# Side-chain substitutions in a nanobody against a DUF305 protein

The target is a bacterial DUF305 domain-containing protein.

Target sequence: MKARNTLFAVLMLSLPAISAEHSEMKMTDMSTSASSQEYMAGMKDMHDKMMAAVNESDPDKAFAKGMVAHHEGAIAMAETELKYGKVPKMRKLAQDIIKAQKGEIEQMNKWLDSQK

Starting nanobody, numbered sequentially along the chain: QVQLVESGGGLVQPGGSLRLSCAASGRNLFDSDFPLLAWFRQAPGQGLEAVATIRGVFGRTDYADSVKGRFTISRDNSKNTLYLQMNSLRAEDTAVYYCAAGDIAERRYEYWGQGTLVTVSS

In silico complex, binder last:
């Protein structure tokens, strides 16, 4: 039980030609940032809703339901950019995306409601 | 222009509940393209702490760890009002609570209420 022991820390630090440290940093950078986590959460929700929409047999309803879900996801991404982003040109584009796609969501939802 | 008025504070025993309201006048806070709304609190001798936020077109919420599961932020667009439901109150929740409104694009809370006192004591 006891023996193998305490070599754990030393061996980890002595990795030779293989860059496990490099791989871990790359993976950590991609998966742990606050903005990356927000983007991933928004994408999962959007994906689930879009996949549900394609089950609609009416092609116009499928388009409207799918595109509402897509636009909700795009607005969520743009809001994350406004929270974390620093580049004025990208932040301005995010603002424009929100404004335009709010209107398109309203139009599609109004039409969907008229089909009930 | 925009004015925020809090209400609903008071004295309550530990384990009790309160609902705070923040009535906005002037512009409708939820008709903006980039809404950023929050409750902050300040306990005696402490700095401001963000307690709960609701942001964006669809109202994404975030909470301080100290209040998760006990507090709920919500909004009512028809009444231009922000709420904070506070359950399972503890003595450490004693503070002046402020509502604040701003803009995600500007990353700041431009409008602040006057505050409402919540005291949690036996």
């Amino acid at each position: 039980m006891k023996a193998r022991n305490t070599l754990f820390a030393v061996l980890m630090l002595s990795l030779p030609a293989i860059s496990a440290e490099h791989s871990e940093m790359k993976m950590t950078d991609m998966s742990t940032s606050a903005s990356s986590q927000e983007y991933m959460a928004g994408m999962k929700d959007m994906h689930d809703k879009m996949m549900a929409a394609v089950n609609e047999s009416d092609p116009d309803k499928a388009f409207a339901k799918g595109m509402v879900a897509h636009h909700e996801g795009a607005i969520a991404m743009a809001e994350t950019e406004l929270k974390y982003g620093k580049v004025p040109k990208m932040r301005k584009l995010a603002q424009d995306i929100i404004k335009a796609q709010k209107g398109e969501i309203e139009q599609m939802n109004k039409w969907l409601d008229s089909q009930k | 222009q925009v004015q925020l008025v809090e209400s609903g504070g008071g004295l309550v025993q530990p384990g009790g509940s309160l609902r705070l309201s923040c009535a906005a006048s002037g512009r409708n806070l939820f008709d903006s393209d980039f809404p950023l709304l929050a409750w902050f609190r300040q306990a005696p001798g402490q700095g401001l702490e963000a307690v709960a936020t609701i942001r964006g077109v669809f109202g994404r919420t975030d909470y301080a760890d100290s209040v998760k599961g006990r507090f709920t932020i919500s909004r009512d667009n028809s009444k231009n009002t922000l709420y904070l439901q506070m359950n399972s109150l503890r003595a450490e929740d004693t503070a002046v609570y402020y509502c604040a409104a701003g803009d995600i694009a500007e990353r700041r809370y431009e409008y602040w209420g006057q505050g409402t006192l919540v005291t949690v004591s036996s």

None of these binders has been made or assayed, so every structure and outcome is a computed prediction.

## 1. Arg107 to Asn

The binder's Arg107, in CDR3, hydrogen-bonds to the target backbone at Leu82, Lys83 and Gly85, despite lying near the target's positive Arg91. With Asn here, the mutant ranks worse than the start, which remains the working design. No reliable pose emerges; Asn is probably too short to reach those backbone groups.

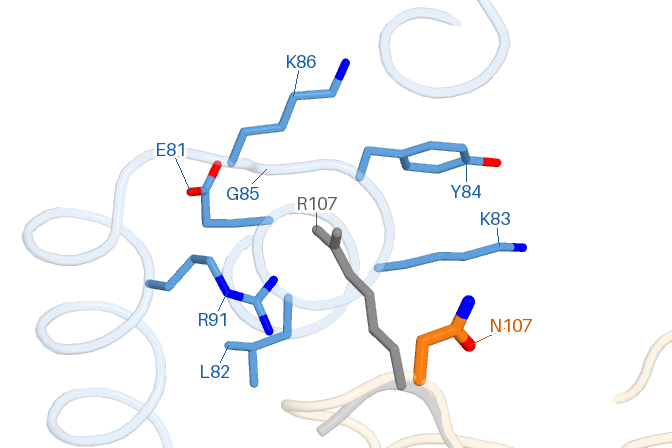
Arg107 to Asn near target Leu82, Lys83, Gly85 and Arg91, with the old side chain gray, the new one orange and target residues blue. Each close-up shows one of several predicted models, with close polar atoms joined by dashes; the discussion ignores those that don't recur across predictions.

## 2. Arg55 to Lys, Val57 to Ile and Arg60 to Asn

In CDR2, Arg55 forms a salt bridge with target Glu38, which Arg60 also touches. Val57 rests against target Ile75 and Lys102, and its backbone hydrogen-bonds to Glu79. Together the substitutions are predicted to be harmful. The mutant cannot be placed with confidence, and no single change can be blamed.

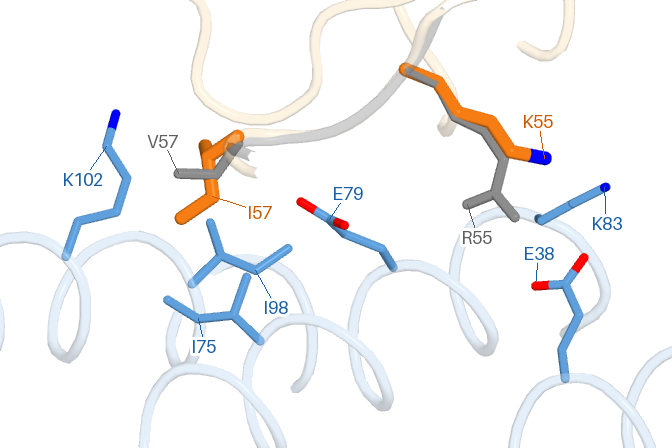
Val57 to Ile and Arg55 to Lys, with target Glu38, Ile75, Glu79 and Lys102.

## 3. Asp33 to Glu

Asp33, in CDR1, lies against target Lys99 and forms a salt bridge with Lys102. The Glu mutant ranks worse, and its pose is uncertain. Since the charge is unchanged, the extra methylene may carry the carboxylate past its best position.

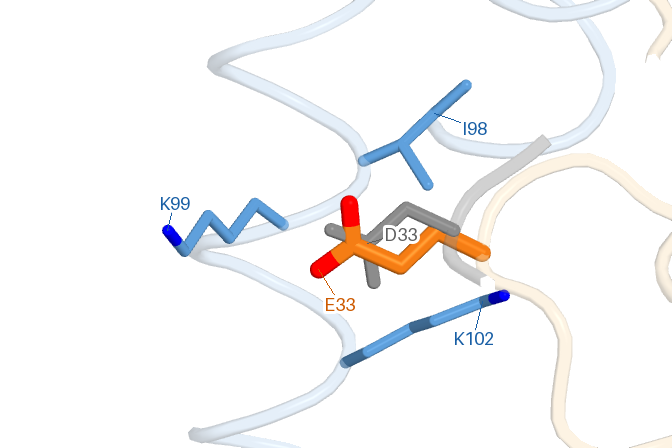
Asp33 to Glu beside target Ile98, Lys99 and Lys102.

## 4. Ser32 to Gln, Asp33 to Gln and Gly56 to Lys

The binder's Ser32 grazes target Lys102, Asp33 pairs with that lysine, and Gly56 just reaches target Glu79. This mutant ranks worse and has no dependable pose. Neutralizing Asp33 or crowding position 56 could each contribute.

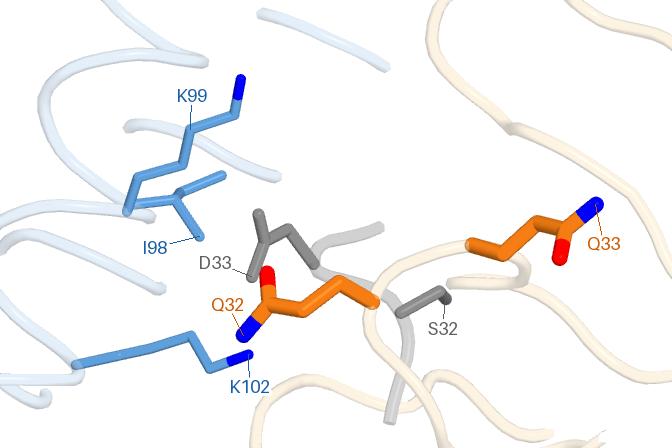
Ser32 to Gln and Asp33 to Gln, with target Ile98, Lys99 and Lys102.

## 5. Ser32 to Asp

Ser32, in CDR1, makes only glancing contact with target Lys102. Asp is predicted to be helpful and enters the working design. Its backbone hydrogen-bonds to Lys102, but because that bond needs no particular side chain, the contacts do not fully explain the gain.

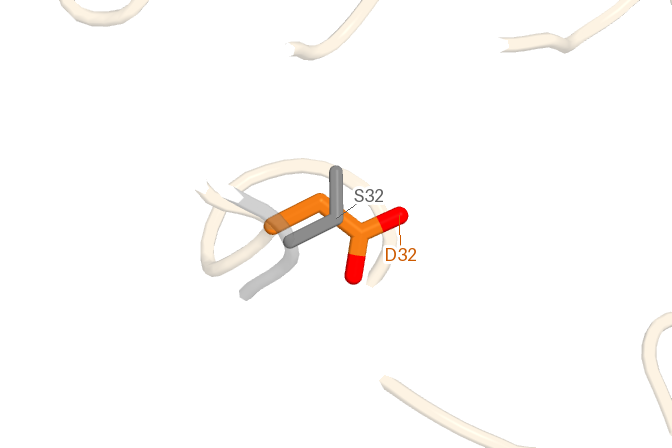
Ser32 to Asp, with no target residue near enough to be drawn.

## 6. Val57 to Arg

The binder's Val57 sits against target Ile75 and Lys102, with its backbone bonded to Glu79. Arg ranks far worse than the working design and leaves the binding mode unresolved. A long cation probably fits this compact site poorly and may be repelled by Lys102.

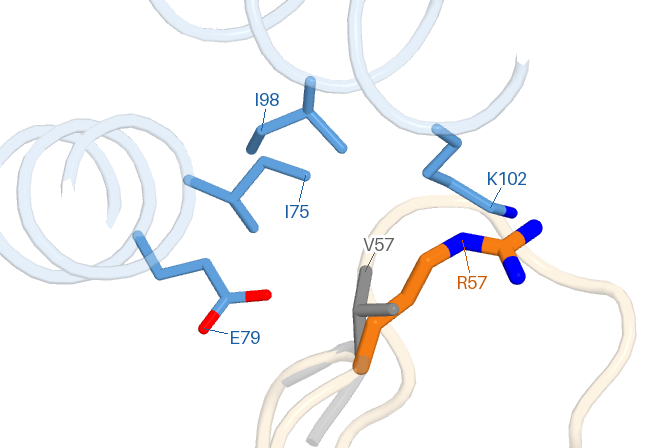
Val57 to Arg among target Ile75, Glu79, Ile98 and Lys102.

## 7. Asp31 to Asn, Phe34 to Asp and Phe58 to Asn

In CDR1, the Asp31 backbone hydrogen-bonds to target Lys102, and Phe34 covers target Leu82, Gln95, Ile98 and Lys99. Phe58, in CDR2, leans on target Glu72 and Ile75. The combination is predicted to be very harmful, and no trustworthy pose results. Trading two rings for small polar groups plausibly removes much nonpolar contact, although the three effects cannot be separated.

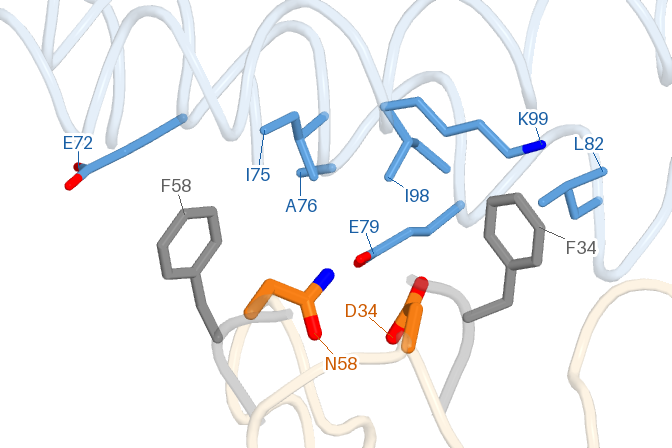
Phe34 to Asp and Phe58 to Asn, with target Glu72, Ile75, Leu82 and Ile98.

## 8. Leu37 to Met, Arg55 to Phe and Phe58 to Leu

Leu37, in CDR1, has no lasting target contact. The binder's Arg55 pairs with target Glu38 but also presses against the positive Lys83, while Phe58 touches target Glu72 and Ile75. The mutant ranks better, and all three substitutions are carried forward.

In a shifted pose, Phe55 lies against target Lys83, Leu58 adds target Ala76 to its predecessor's contacts, and Met37 still has no steady partner. The binder's Arg60 exchanges packing on target Glu38 for a salt bridge with Glu79, and it touches Ala76 and bonds to its backbone. Val57 loses target Ile75, and Ala105 loses target Leu82. Relief of repulsion at Lys83 and better anchoring of Arg60 may explain the gain, but no substitution can be credited alone.

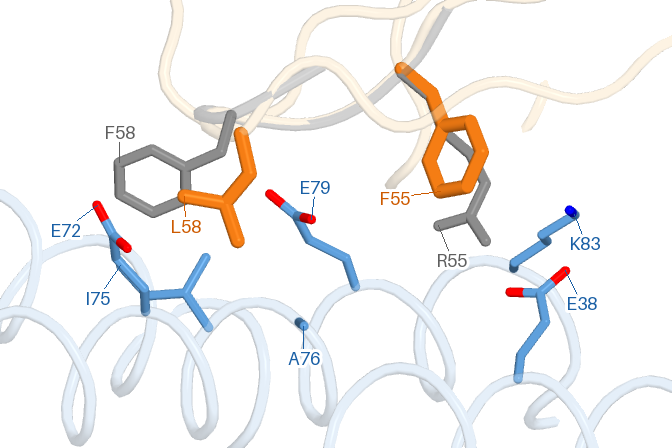
Phe58 to Leu and Arg55 to Phe, with target Glu38, Glu72, Ile75, Ala76 and Lys83.

## 9. Phe34 to His

The binder's Phe34 spans target Leu82, Gln95, Ile98 and Lys99. His is predicted to be harmless, though it is not adopted. It keeps all but Lys99, and the pose adjusts, gaining some contacts elsewhere and losing others. A smaller, more polar ring apparently covers this patch adequately.

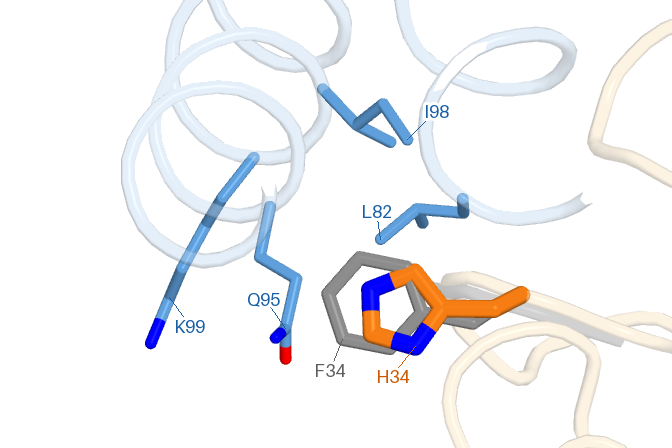
Phe34 to His against target Leu82, Gln95, Ile98 and Lys99.

## 10. Gly56 to Lys

Gly56, in CDR2, only brushes target Glu79. The Lys mutant ranks far worse, with no well-defined pose. Lys could in principle pair with Glu79, so the likely problem is lack of room, or a loop conformation that depends on glycine.

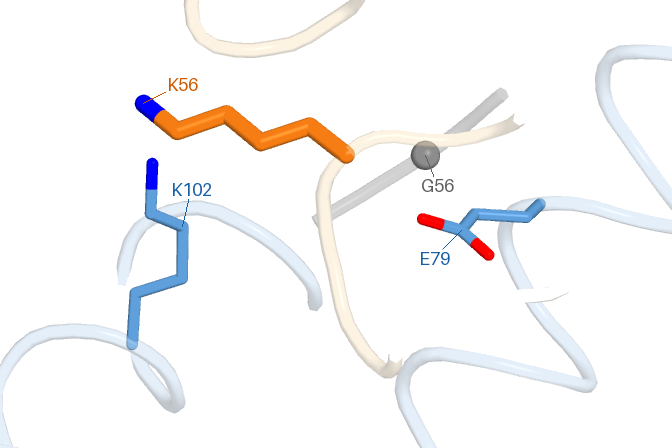
Gly56 to Lys near target Glu79 and Lys102.

## 11. Gly56 to Val

The same glycine, at the fringe of target Glu79, now becomes a branched, uncharged residue. The substitution is predicted to be very harmful, and the mutant's placement is uncertain. With both Lys and Val disfavored, bulk or backbone geometry is a likelier cause than charge.

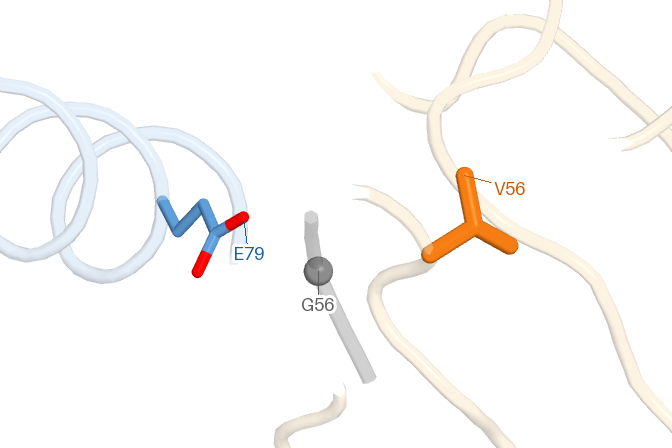
Gly56 to Val beside target Glu79.

## 12. Asp32 to Ser

The binder's Asp32, whose backbone bonds to target Lys102, reverts to Ser. The mutant ranks about the same, and the working design keeps Asp. Ser scarcely reaches Lys102, but the pose moves, bringing binder Ile104 onto target Lys83 and binder Trp112 onto target Leu7. These contacts may compensate, or Asp32 may matter less with the altered CDR2.

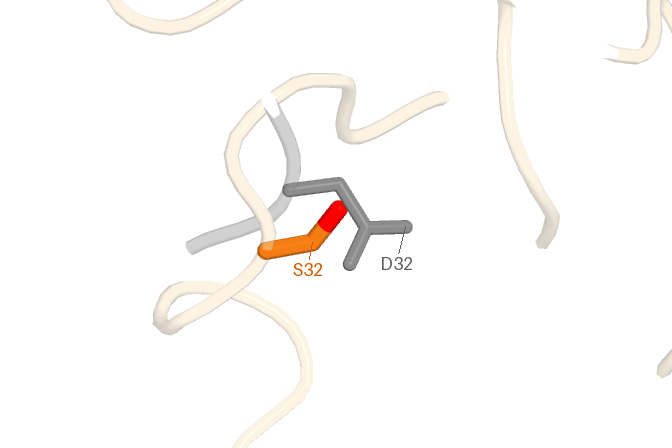
Asp32 to Ser, with no target residue within drawing range.

## 13. Arg60 to Lys

Arg60, in CDR2, forms salt bridges with target Glu38 and Glu79, rests on Ala76, and hydrogen-bonds to Thr80 and the Ala76 backbone. Lys ranks worse. In a shifted pose it retains the Glu38 bridge and the hydrogen bonds, but loses the Glu79 bridge and the packing on Ala76. The broad guanidinium group probably serves more partners at once than a single amine can.

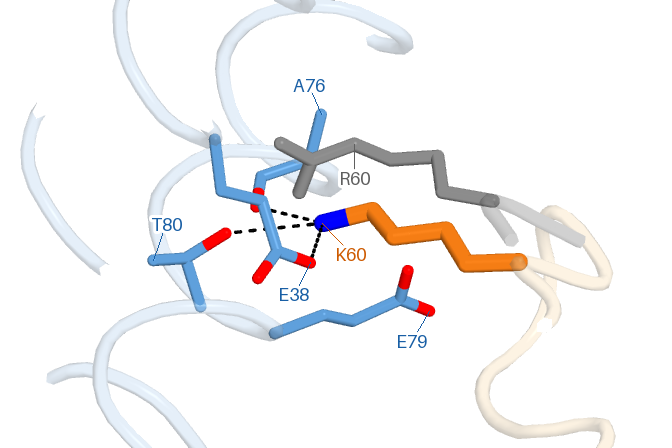
Arg60 to Lys among target Glu38, Ala76, Glu79 and Thr80.

## 14. Ile104 to Leu

Ile104, in CDR3, touches target Leu82. Its isomer Leu is predicted to be helpful and joins the working design. As the pose adjusts, Leu104 contacts target Glu79 and Lys83 as well as Leu82. Branching one carbon farther from the backbone likely lets it reach the aliphatic stems of these charged residues.

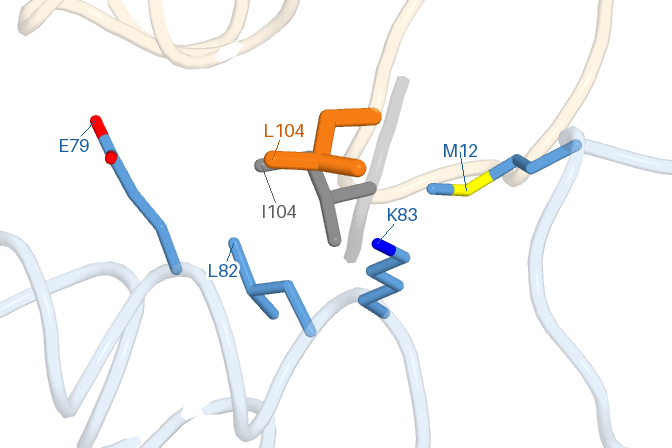
Ile104 to Leu with target Met12, Glu79, Leu82 and Lys83.

## 15. Tyr111 to Glu

Tyr111, in CDR3, has no persistent contact with the target. Replacing it with Glu is predicted to be harmless, and the working design stays as it is. The pose shifts, but Glu111 finds no steady partner either, which probably explains the tolerance.

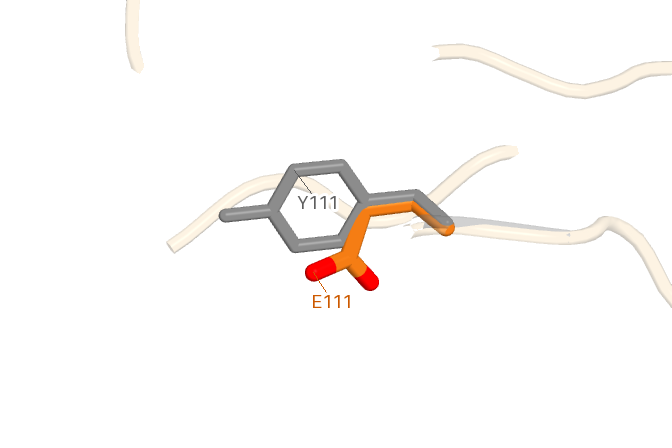
Tyr111 to Glu, with no target residue close enough to show.

## 16. Arg107 to Tyr

The binder's Arg107 still hydrogen-bonds to the target backbone at Leu82, Lys83 and Gly85. The Tyr mutant ranks worse and is set aside. In an altered pose, the ring lies against Lys83 but makes none of those bonds. Taken with the Asn mutant, this suggests that the site needs both reach and several hydrogen-bond donors.

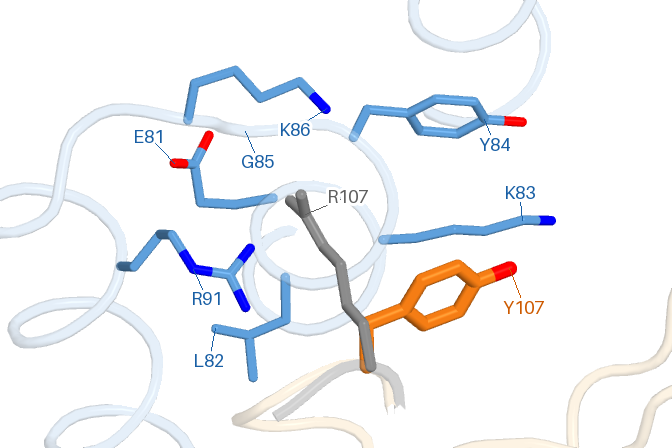
Arg107 to Tyr near target Leu82, Lys83, Gly85 and Arg91.

## What the target wants from a binder

The best design overall is mutant 14, which carries Ser32 to Asp, Leu37 to Met, Arg55 to Phe, Phe58 to Leu and Ile104 to Leu. It ranks far better than the start, and its interface is predicted with moderate confidence.

Final sequence: QVQLVESGGGLVQPGGSLRLSCAASGRNLFDDDFPLMAWFRQAPGQGLEAVATIFGVLGRTDYADSVKGRFTISRDNSKNTLYLQMNSLRAEDTAVYYCAAGDLAERRYEYWGQGTLVTVSS

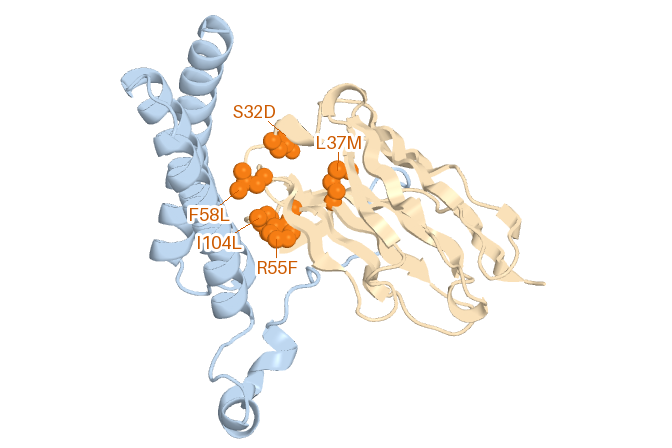
The final complex, with the target pale blue, the binder pale orange and side chains that differ from the start as orange spheres.

The predictions favor arginine at two binder positions: 107, for the target backbone where a helix ends near Gly85, and 60, for target Ala76, Glu79 and Thr80. They also favor a short acid at 33, facing target Lys102.

Nonpolar contact with the target helices supplies much of the rest. On the binder, the preferred residues are Leu at 104, a ring such as Phe or His at 34, and the compact Val at 57. Phe55 and Leu58 are favored as a set with Met37. Position 111 tolerates Glu, and the benefit of Asp32 depends on context.

The predictions argue against adding bulk at Gly56, placing Arg at 57, or stripping the nonpolar side chains from 34 and 58 together. Even substitutions that preserve charge are disfavored at Asp33 and Arg60, where length and shape appear to matter too.